# A minibinder against a Eubacteriales tail protein

The target was a tail protein from Eubacteriales, with the sequence: MQIGGLGTNSTAKLGGTSQIQKSAKKTVENAMTDGFVEQIKEMARKDAQTGVYMSDEFTQMRQAYKTRYVSPNRSGLQGQVMSFMQRAAMGGNRGNFLMRLLGGYSMKASLGIHSQYNTAEVFAPNGELVGAYTCGGQWVEFPTEAESQFLGDTNLVYLEAYRAARAEMKSAAQGQAPADTATVDIRA

The starting minibinder had the sequence: NNWKYSEADIVRYVEIILSIVEQIREKLAKGDPADADKIEQLIKDANYYIGKLGEAIDEVAAQNQ

The predicted pose of the binder on its target:
Amino acid sequence: MQIGGLGTNSTAKLGGTSQIQKSAKKTVENAMTDGFVEQIKEMARKDAQTGVYMSDEFTQMRQAYKTRYVSPNRSGLQGQVMSFMQRAAMGGNRGNFLMRLLGGYSMKASLGIHSQYNTAEVFAPNGELVGAYTCGGQWVEFPTEAESQFLGDTNLVYLEAYRAARAEMKSAAQGQAPADTATVDIRA
Amino acid sequence: NNWKYSEADIVRYVEIILSIVEQIREKLAKGDPADADKIEQLIKDANYYIGKLGEAIDEVAAQNQ
């Protein structure tokens, strides 16, 4: 039995981090500037006022920020790639996939032992697997480690600010309830 | 009926797609405005072969069910 209590064989490197993990952590730390964090909080408070959790405005802002500051890409070509994709009327999943390839992502055929395991695999410039075509399926996309950490970190900031704003609104509404006009039975 | 695709087509379509992508990237790096229509067409060609790649993967899997 090869699983025999050796830490390096079975439990993995509990404190060990690949170059991808260390690079992802740094990328997210650099992207999470004080200004951006405050922007998330402001949008969360706005969403709390309207009662719209994870509004389209917030999620679209976050997606644009992720694409610019977190997603791997080749420097110098991103704006040109977007312009020509628009000229070609390319969009949807194939458009997103092609834009990644043009941004410096690579692809290879992966032929399985059985033909149902054949795939086309797409890799970020840092070697992370970010997409594949599987038998009988659509192009499947996976986030990079940095993108996953960015989503998690921004969700935490957003949620904390949203909940705090909802609590403040609830507290203010209770303090303004008209006790002397109790002829009205107010229901939620 | 002969099958339309083989595993060799899967490999070939990947190679064609990557060749087109490299051509686009080379033209973008040059920045010659005379290349704009060609770049647009190369993008459309890449999309076509991405479709063919998917068809090849699906059909080869179906051949060996």
């Amino acid at each position: 039995m090869q699983i025999g209590g050796l830490g390096t064989n079975s439990t993995a490197k509990l404190g060990g981090t690949s170059q991808i993990q260390k690079s992802a952590k740094k990328t997210v730390e650099n992207a999470m500037t004080d200004g951006f964090v405050e922007q998330i909080k402001e949008m969360a408070r706005k969403d709390a006022q309207t009662g719209v959790y994870m509004s389209d405005e917030f999620t679209q802002m976050r997606q644009a920020y992720k694409t610019r500051y977190v997603s791997p890409n080749r420097s110098g070509l991103q704006g040109q790639v977007m312009s020509f994709m628009q000229r070609a009327a390319m969009g949807g999943n194939r458009g997103n996939f092609l834009m990644r390839l043009l941004g410096g992502y690579s692809m290879k055929a992966s032929l399985g032992i059985h033909s149902q395991y054949n795939t086309a695999e797409v890799f970020a410039p840092n070697g992370e697997l970010v997409g594949a075509y599987t038998c009988g399926g659509q192009w499947v996309e996976f986030p990079t480690e940095a993108e996953s950490q960015f989503l998690g970190d921004t969700n935490l900031v957003y949620l904390e600010a949203y909940r705090a704003a909802r609590a403040e609104m609830k507290s203010a509404a209770q303090g303004q309830a008209p006790a002397d006009t109790a002829t009205v039975d107010i229901r939620a | 009926n002969n099958w339309k695709y083989s595993e060799a087509d899967i490999v070939r379509y990947v190679e064609i797609i990557l060749s087109i992508v490299e051509q686009i990237r080379e033209k973008l790096a040059k920045g010659d405005p005379a290349d704009a229509d060609k770049i647009e067409q190369l993008i459309k060609d890449a999309n076509y072969y991405i479709g063919k790649l998917g068809e090849a993967i699906d059909e080869v899997a179906a051949q060996n069910q």

Every structure described here was predicted, and every binding outcome was inferred from those models rather than measured.

## The binder's second helix

The first variant carried N47F, in the binder's second helix, and was predicted to bind far better than the start. N47 had touched only the target's M90. F47 lay against M85, M90, R94, G95 and L98 and made a backbone hydrogen bond to R94. The ring probably filled a largely nonpolar hollow, outweighing the contacts lost by the binder's L28, E40 and I43. This variant became the working design, the basis for further mutations and comparisons.

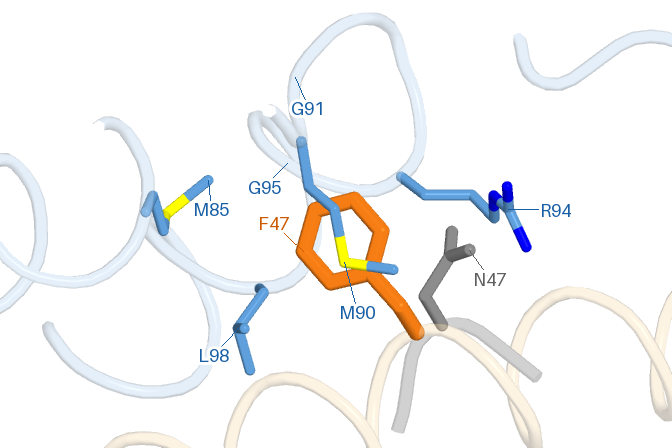
N47F, with the old side chain in gray, the new one in orange, and target residues including M85, M90, R94 and L98 in blue. Here and below, any dashes link polar atoms that lie close in one sampled model; the text counts only contacts that most of the models share.

D58L, farther along the same helix, was predicted to be neutral. Aspartate had rested against the target's Y133 and hydrogen-bonded to it, whereas leucine touched G136. Elsewhere, the binder's I50 gained contacts with the target's F97 and Y133, while both I50 and L53 lost the target's W139. Gains and losses may have cancelled out, and D58 was kept.

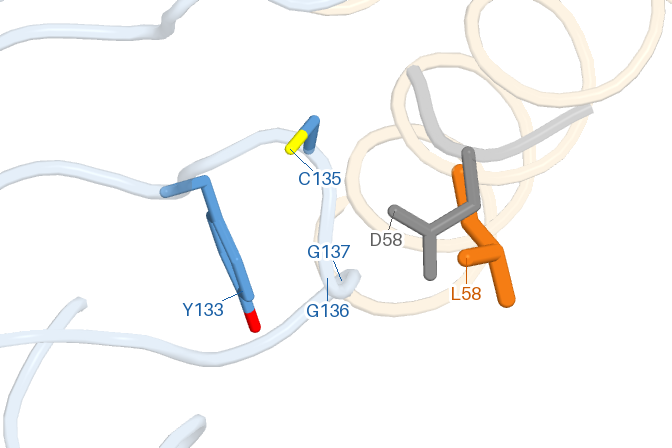
D58L beside the target's Y133, C135, G136 and G137.

## The binder's first helix

With R25E, in the first helix, the modelled interaction got weaker. Arginine had leaned on the target's L102, but glutamate only grazed L101, L102 and G104. A long charged side chain can offer its methylene groups to a nonpolar neighbor, and glutamate may have been too short to do so here. The reversed charge could also have mattered. The mutation was dropped.

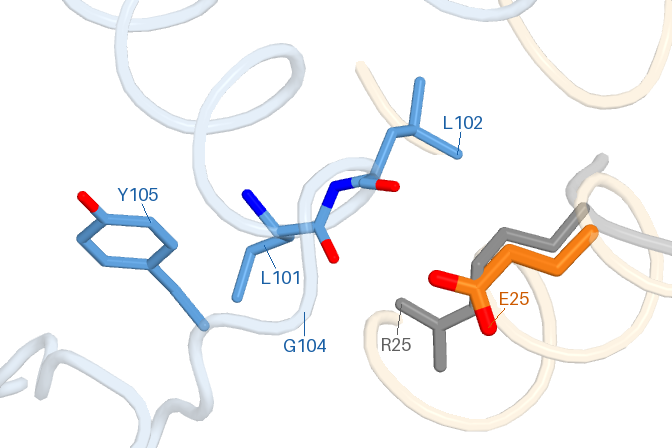
R25E near the target's L101, L102, G104 and Y105.

R25V, at the same position, scored far below the working design. The binder could no longer be placed reliably on the target, so there were no new contacts to interpret. Nonpolar character alone was apparently not enough: valine may not have reached the target's L102, and its beta-branched shape is poorly suited to a helix. It was not adopted.

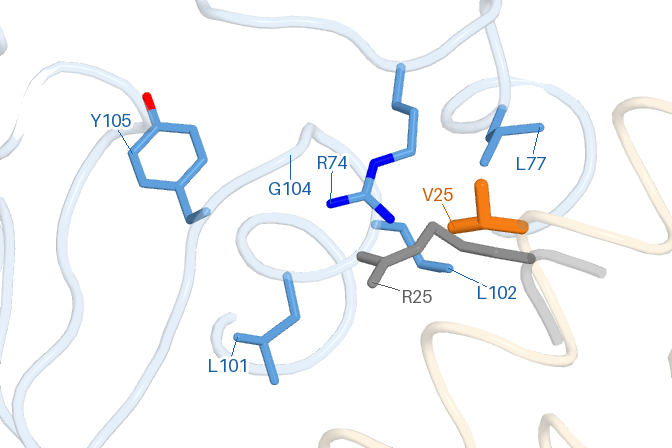
R25V with the target's R74, L77, L101, L102, G104 and Y105.

The next variant, I10Y, near the start of the first helix, was predicted to bind worse. Isoleucine had contacted the target's N118. Tyrosine kept that contact, reached A109 and L111, and hydrogen-bonded to the backbone of S110 and T119, while the binder's I50 picked up the target's F97. These added contacts did not explain the decline, a reminder that a busier interface need not be a better one. I10 stayed.

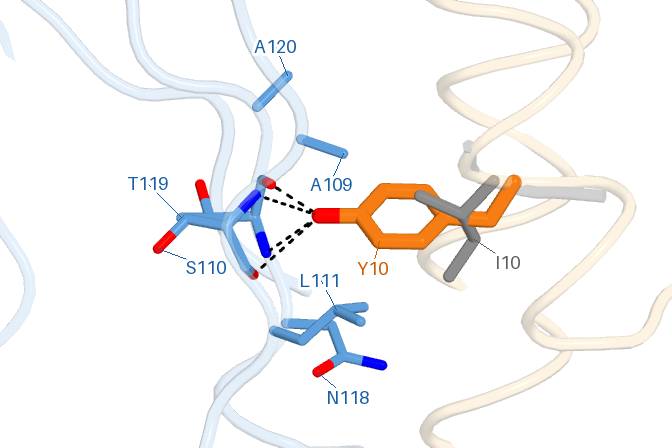
I10Y among the target's A109, S110, L111, N118, T119 and A120.

V21E was predicted to be strongly deleterious. In the working design, this first-helix valine sat against the target's L101 and L102; with glutamate, the prediction gave no trustworthy arrangement of the complex. A carboxylate between leucines would give up water without gaining a polar partner, which was the likely difficulty. V21 was retained.

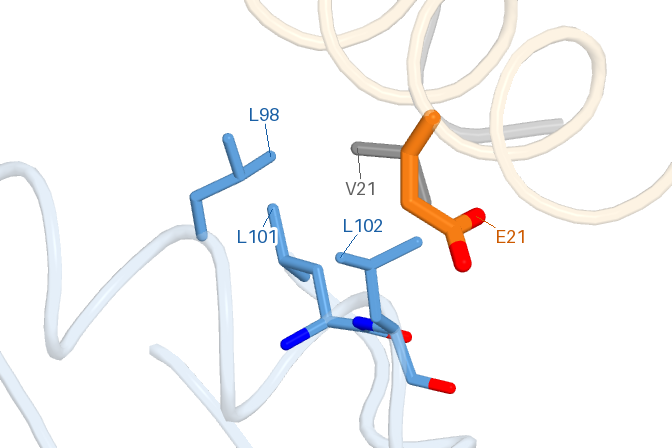
V21E facing the target's L98, L101 and L102.

R25K came out ahead in the prediction. Lysine contacted the target's L102 just as arginine had, and the only other change was that the binder's L53 lost touch with the target's W139, so the contacts offered no clear reason for the gain. Taken with glutamate and valine, the result suggested a preference for a long, flexible, positively charged side chain. R25K joined N47F in the working design.

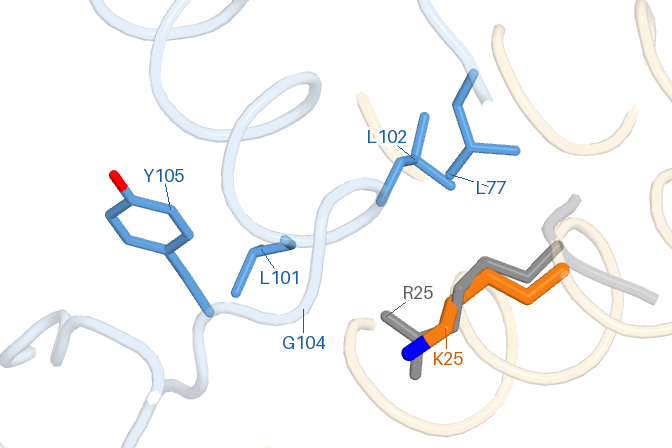
R25K alongside the target's L77, L101, L102, G104 and Y105.

## Around the target's M107 and F84

With L53R, in the second helix, the design was predicted to bind far worse. Leucine had rested on M107 and A120, nonpolar residues in the target's strands, and the arginine variant had no dependable docked position. This spot probably could not accommodate a longer side chain ending in a charge. L53 remained in place.

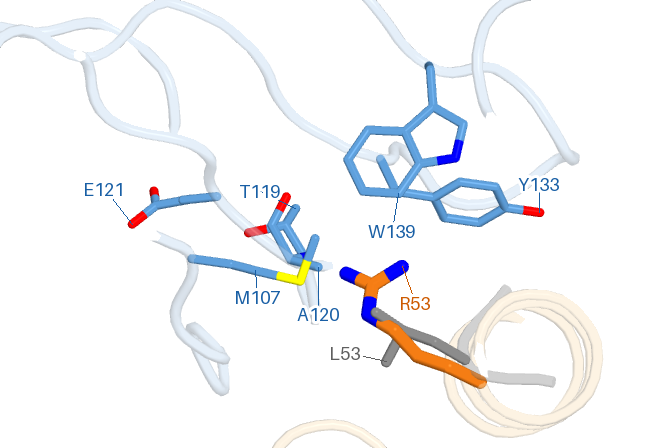
L53R, laid onto the earlier design's pose, with target residues including M107, A120, Y133 and W139.

E40S, toward the beginning of that helix, came out behind in the prediction. Glutamate had lain against the target's F84 and formed a salt bridge with R87. Serine merely brushed F84, and the binder's K44 lost its own contact with that ring. The short, uncharged side chain seemed to give up both charge pairing and packing, so E40 was kept.

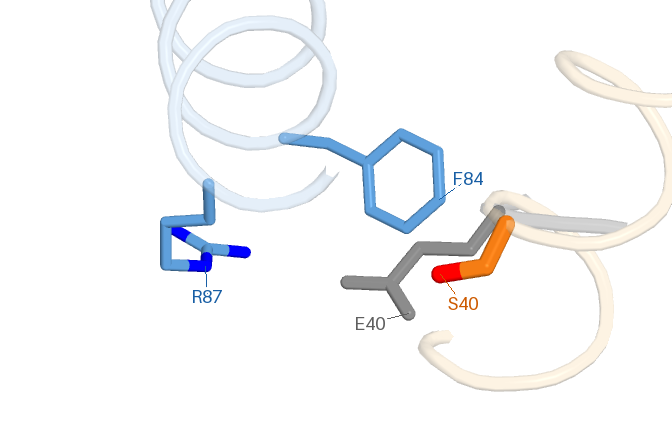
E40S next to the target's F84 and R87.

When L18W was introduced in the middle of the first helix, the modelled interaction got much weaker. Leucine had nestled against the target's M107. Tryptophan contacted S106 instead and made a hydrogen bond to the M107 backbone. The large indole may have fitted poorly against this strand, although the contacts alone did not account for so large a drop. The variant was set aside.

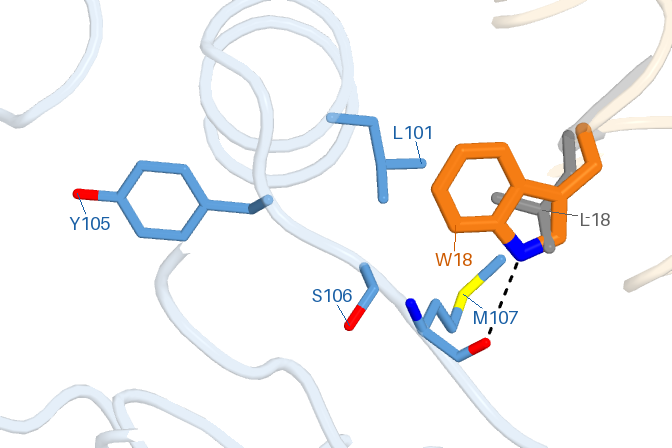
L18W by the target's L101, Y105, S106 and M107.

K44M, in the second helix, scored about level with the working design. Lysine and methionine both touched the target's F84 and M90. That suggested the position contributed through the nonpolar length of its side chain, with little need for the terminal charge. The working design kept K44.

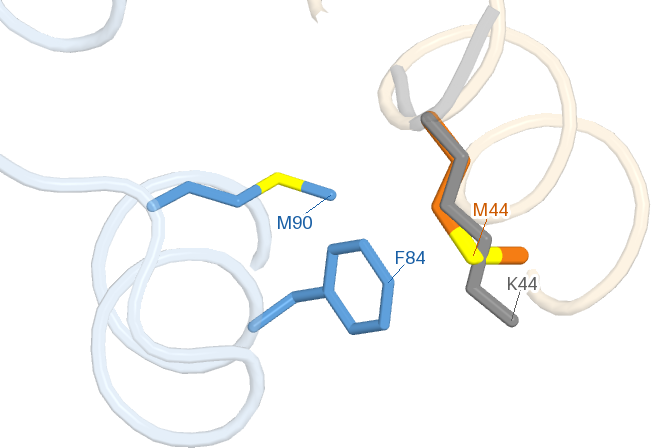
K44M with the target's F84 and M90.

## The target's R94 helix and nearby strands

The I50F variant was predicted to bind better. From the middle of the second helix, isoleucine had reached the target's R94 and L98. Phenylalanine held on to both and added F97, M107 and W139, while the binder's F47, one turn away, picked up contacts with the target's M85 and G91. The larger ring plausibly bridged the target's helix and strands, settling among other aromatic side chains. I50F was carried forward with N47F and R25K.

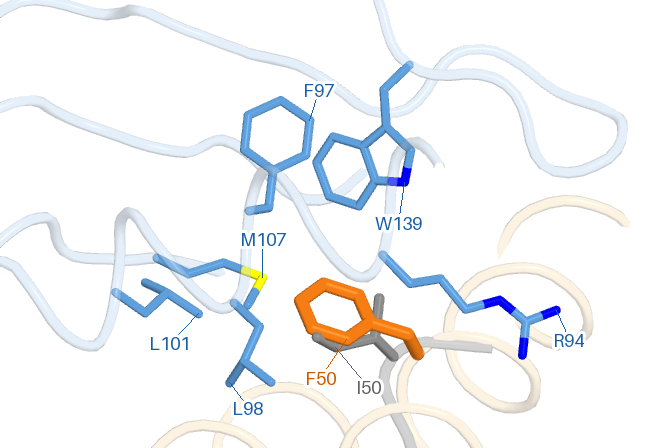
I50F amid the target's R94, F97, L98, L101, M107 and W139.

V11P left the modelled interaction essentially unchanged. Valine had only skimmed the target's A109 and L111, and proline sat more closely against both. Proline usually disrupts a helix because it lacks a backbone amide hydrogen. Its place fairly early in the first helix, or the closer packing, may have offset that cost. V11 was retained.

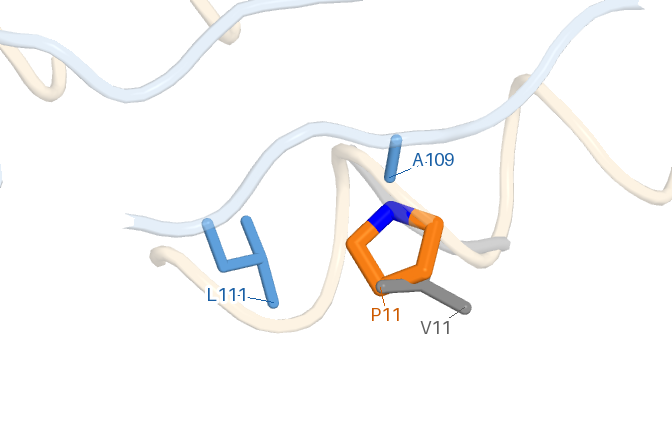
V11P opposite the target's A109 and L111.

F50K came out far behind in the prediction. Phenylalanine had contacted the target's R94, F97, L98, M107 and W139, but with lysine no reliable complex emerged. The mutation would have put a positive charge into a mostly nonpolar site, next to another on R94. Together with isoleucine, these results pointed to a need for hydrophobic bulk, and F50 stayed.

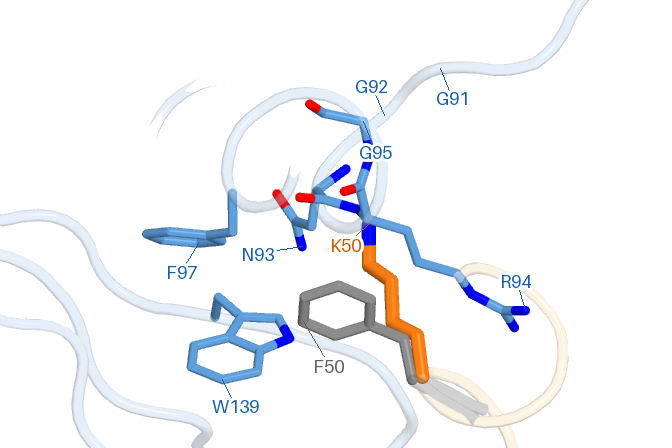
F50K, superimposed on the earlier design's pose, with target residues including R94, G95, F97 and W139.

Back in the first helix, L18N was predicted to be neutral. Asparagine exchanged leucine's packing against the target's M107 for a hydrogen bond to that residue's backbone, and the binder's L53 lost contact with the target's A120. Tryptophan had also bonded to that backbone yet fared much worse, so size seemed to matter more than polarity here. L18 was kept.

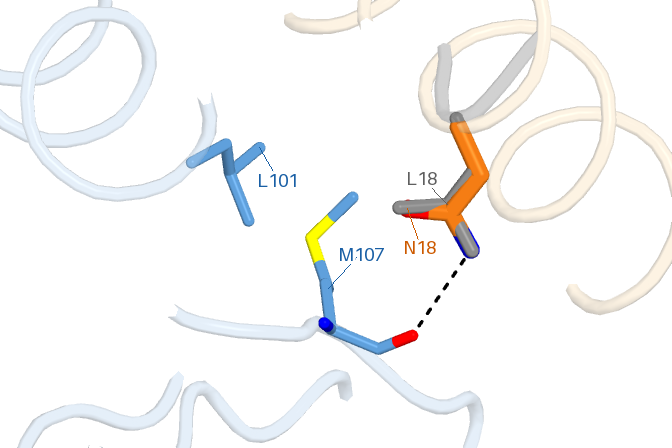
L18N close to the target's L101 and M107.

F47D scored about the same as the working design. The ring's broad contact with the target's M85, M90, G91, R94, G95 and L98 gave way to a contact with M90 and a salt bridge to R94. The binder's L28, A36 and I39 also gained the target's F84, while E40 lost it and I43 lost the target's V81. The salt bridge, which the original asparagine could not form, may have combined with this repacking to make up for the ring. F50, now present, may also have made it less necessary. F47 remained.

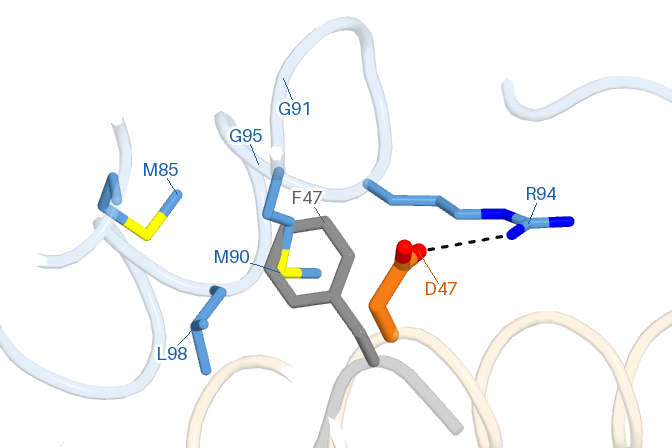
F47D surrounded by the target's M85, M90, G91, R94, G95 and L98.

## The interface as a whole

The best design of the series combined R25K, N47F and I50F. It was predicted to bind far better than the start, and its interface was modelled with confidence.

Its sequence was: NNWKYSEADIVRYVEIILSIVEQIKEKLAKGDPADADKIEQLIKDAFYYFGKLGEAIDEVAAQNQ

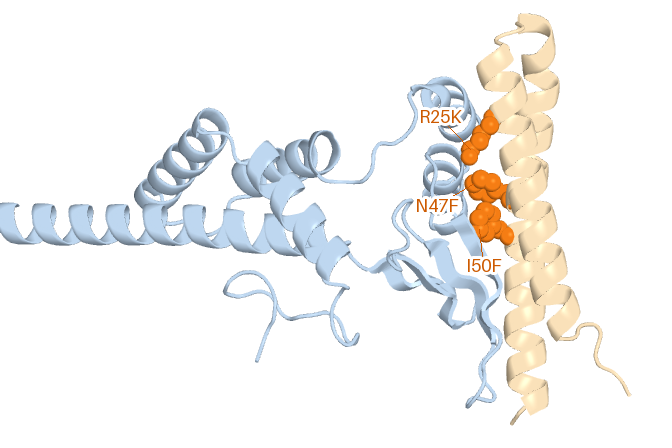
The final complex, with the target in pale blue, the binder in pale orange, and the binder's K25, F47 and F50 side chains as orange spheres.

The predictions favored a hydrophobic center shared between the binder's two helices. Position 50 did best with phenylalanine, which reached the target's F97, L98, M107 and W139. Position 47 was well served by phenylalanine near the target's M85 and M90, although aspartate paired with R94 did about as well in the design containing F50. The nonpolar V21 suited the target's L101 and L102, as L53 suited its A120.

Around that center, the models preferred lysine at binder position 25, against the target's L102, and glutamate at 40, against its F84 and R87. Positions 11, 44 and 58 each tolerated the one alternative tried, and position 18 accepted either leucine or the similarly sized asparagine.

The predictions argued most strongly against the charges tried at binder positions 21, 50 and 53, valine at 25 and tryptophan at 18. They also disfavored glutamate at 25, serine at 40 and tyrosine at 10, the last despite its additional hydrogen bonds.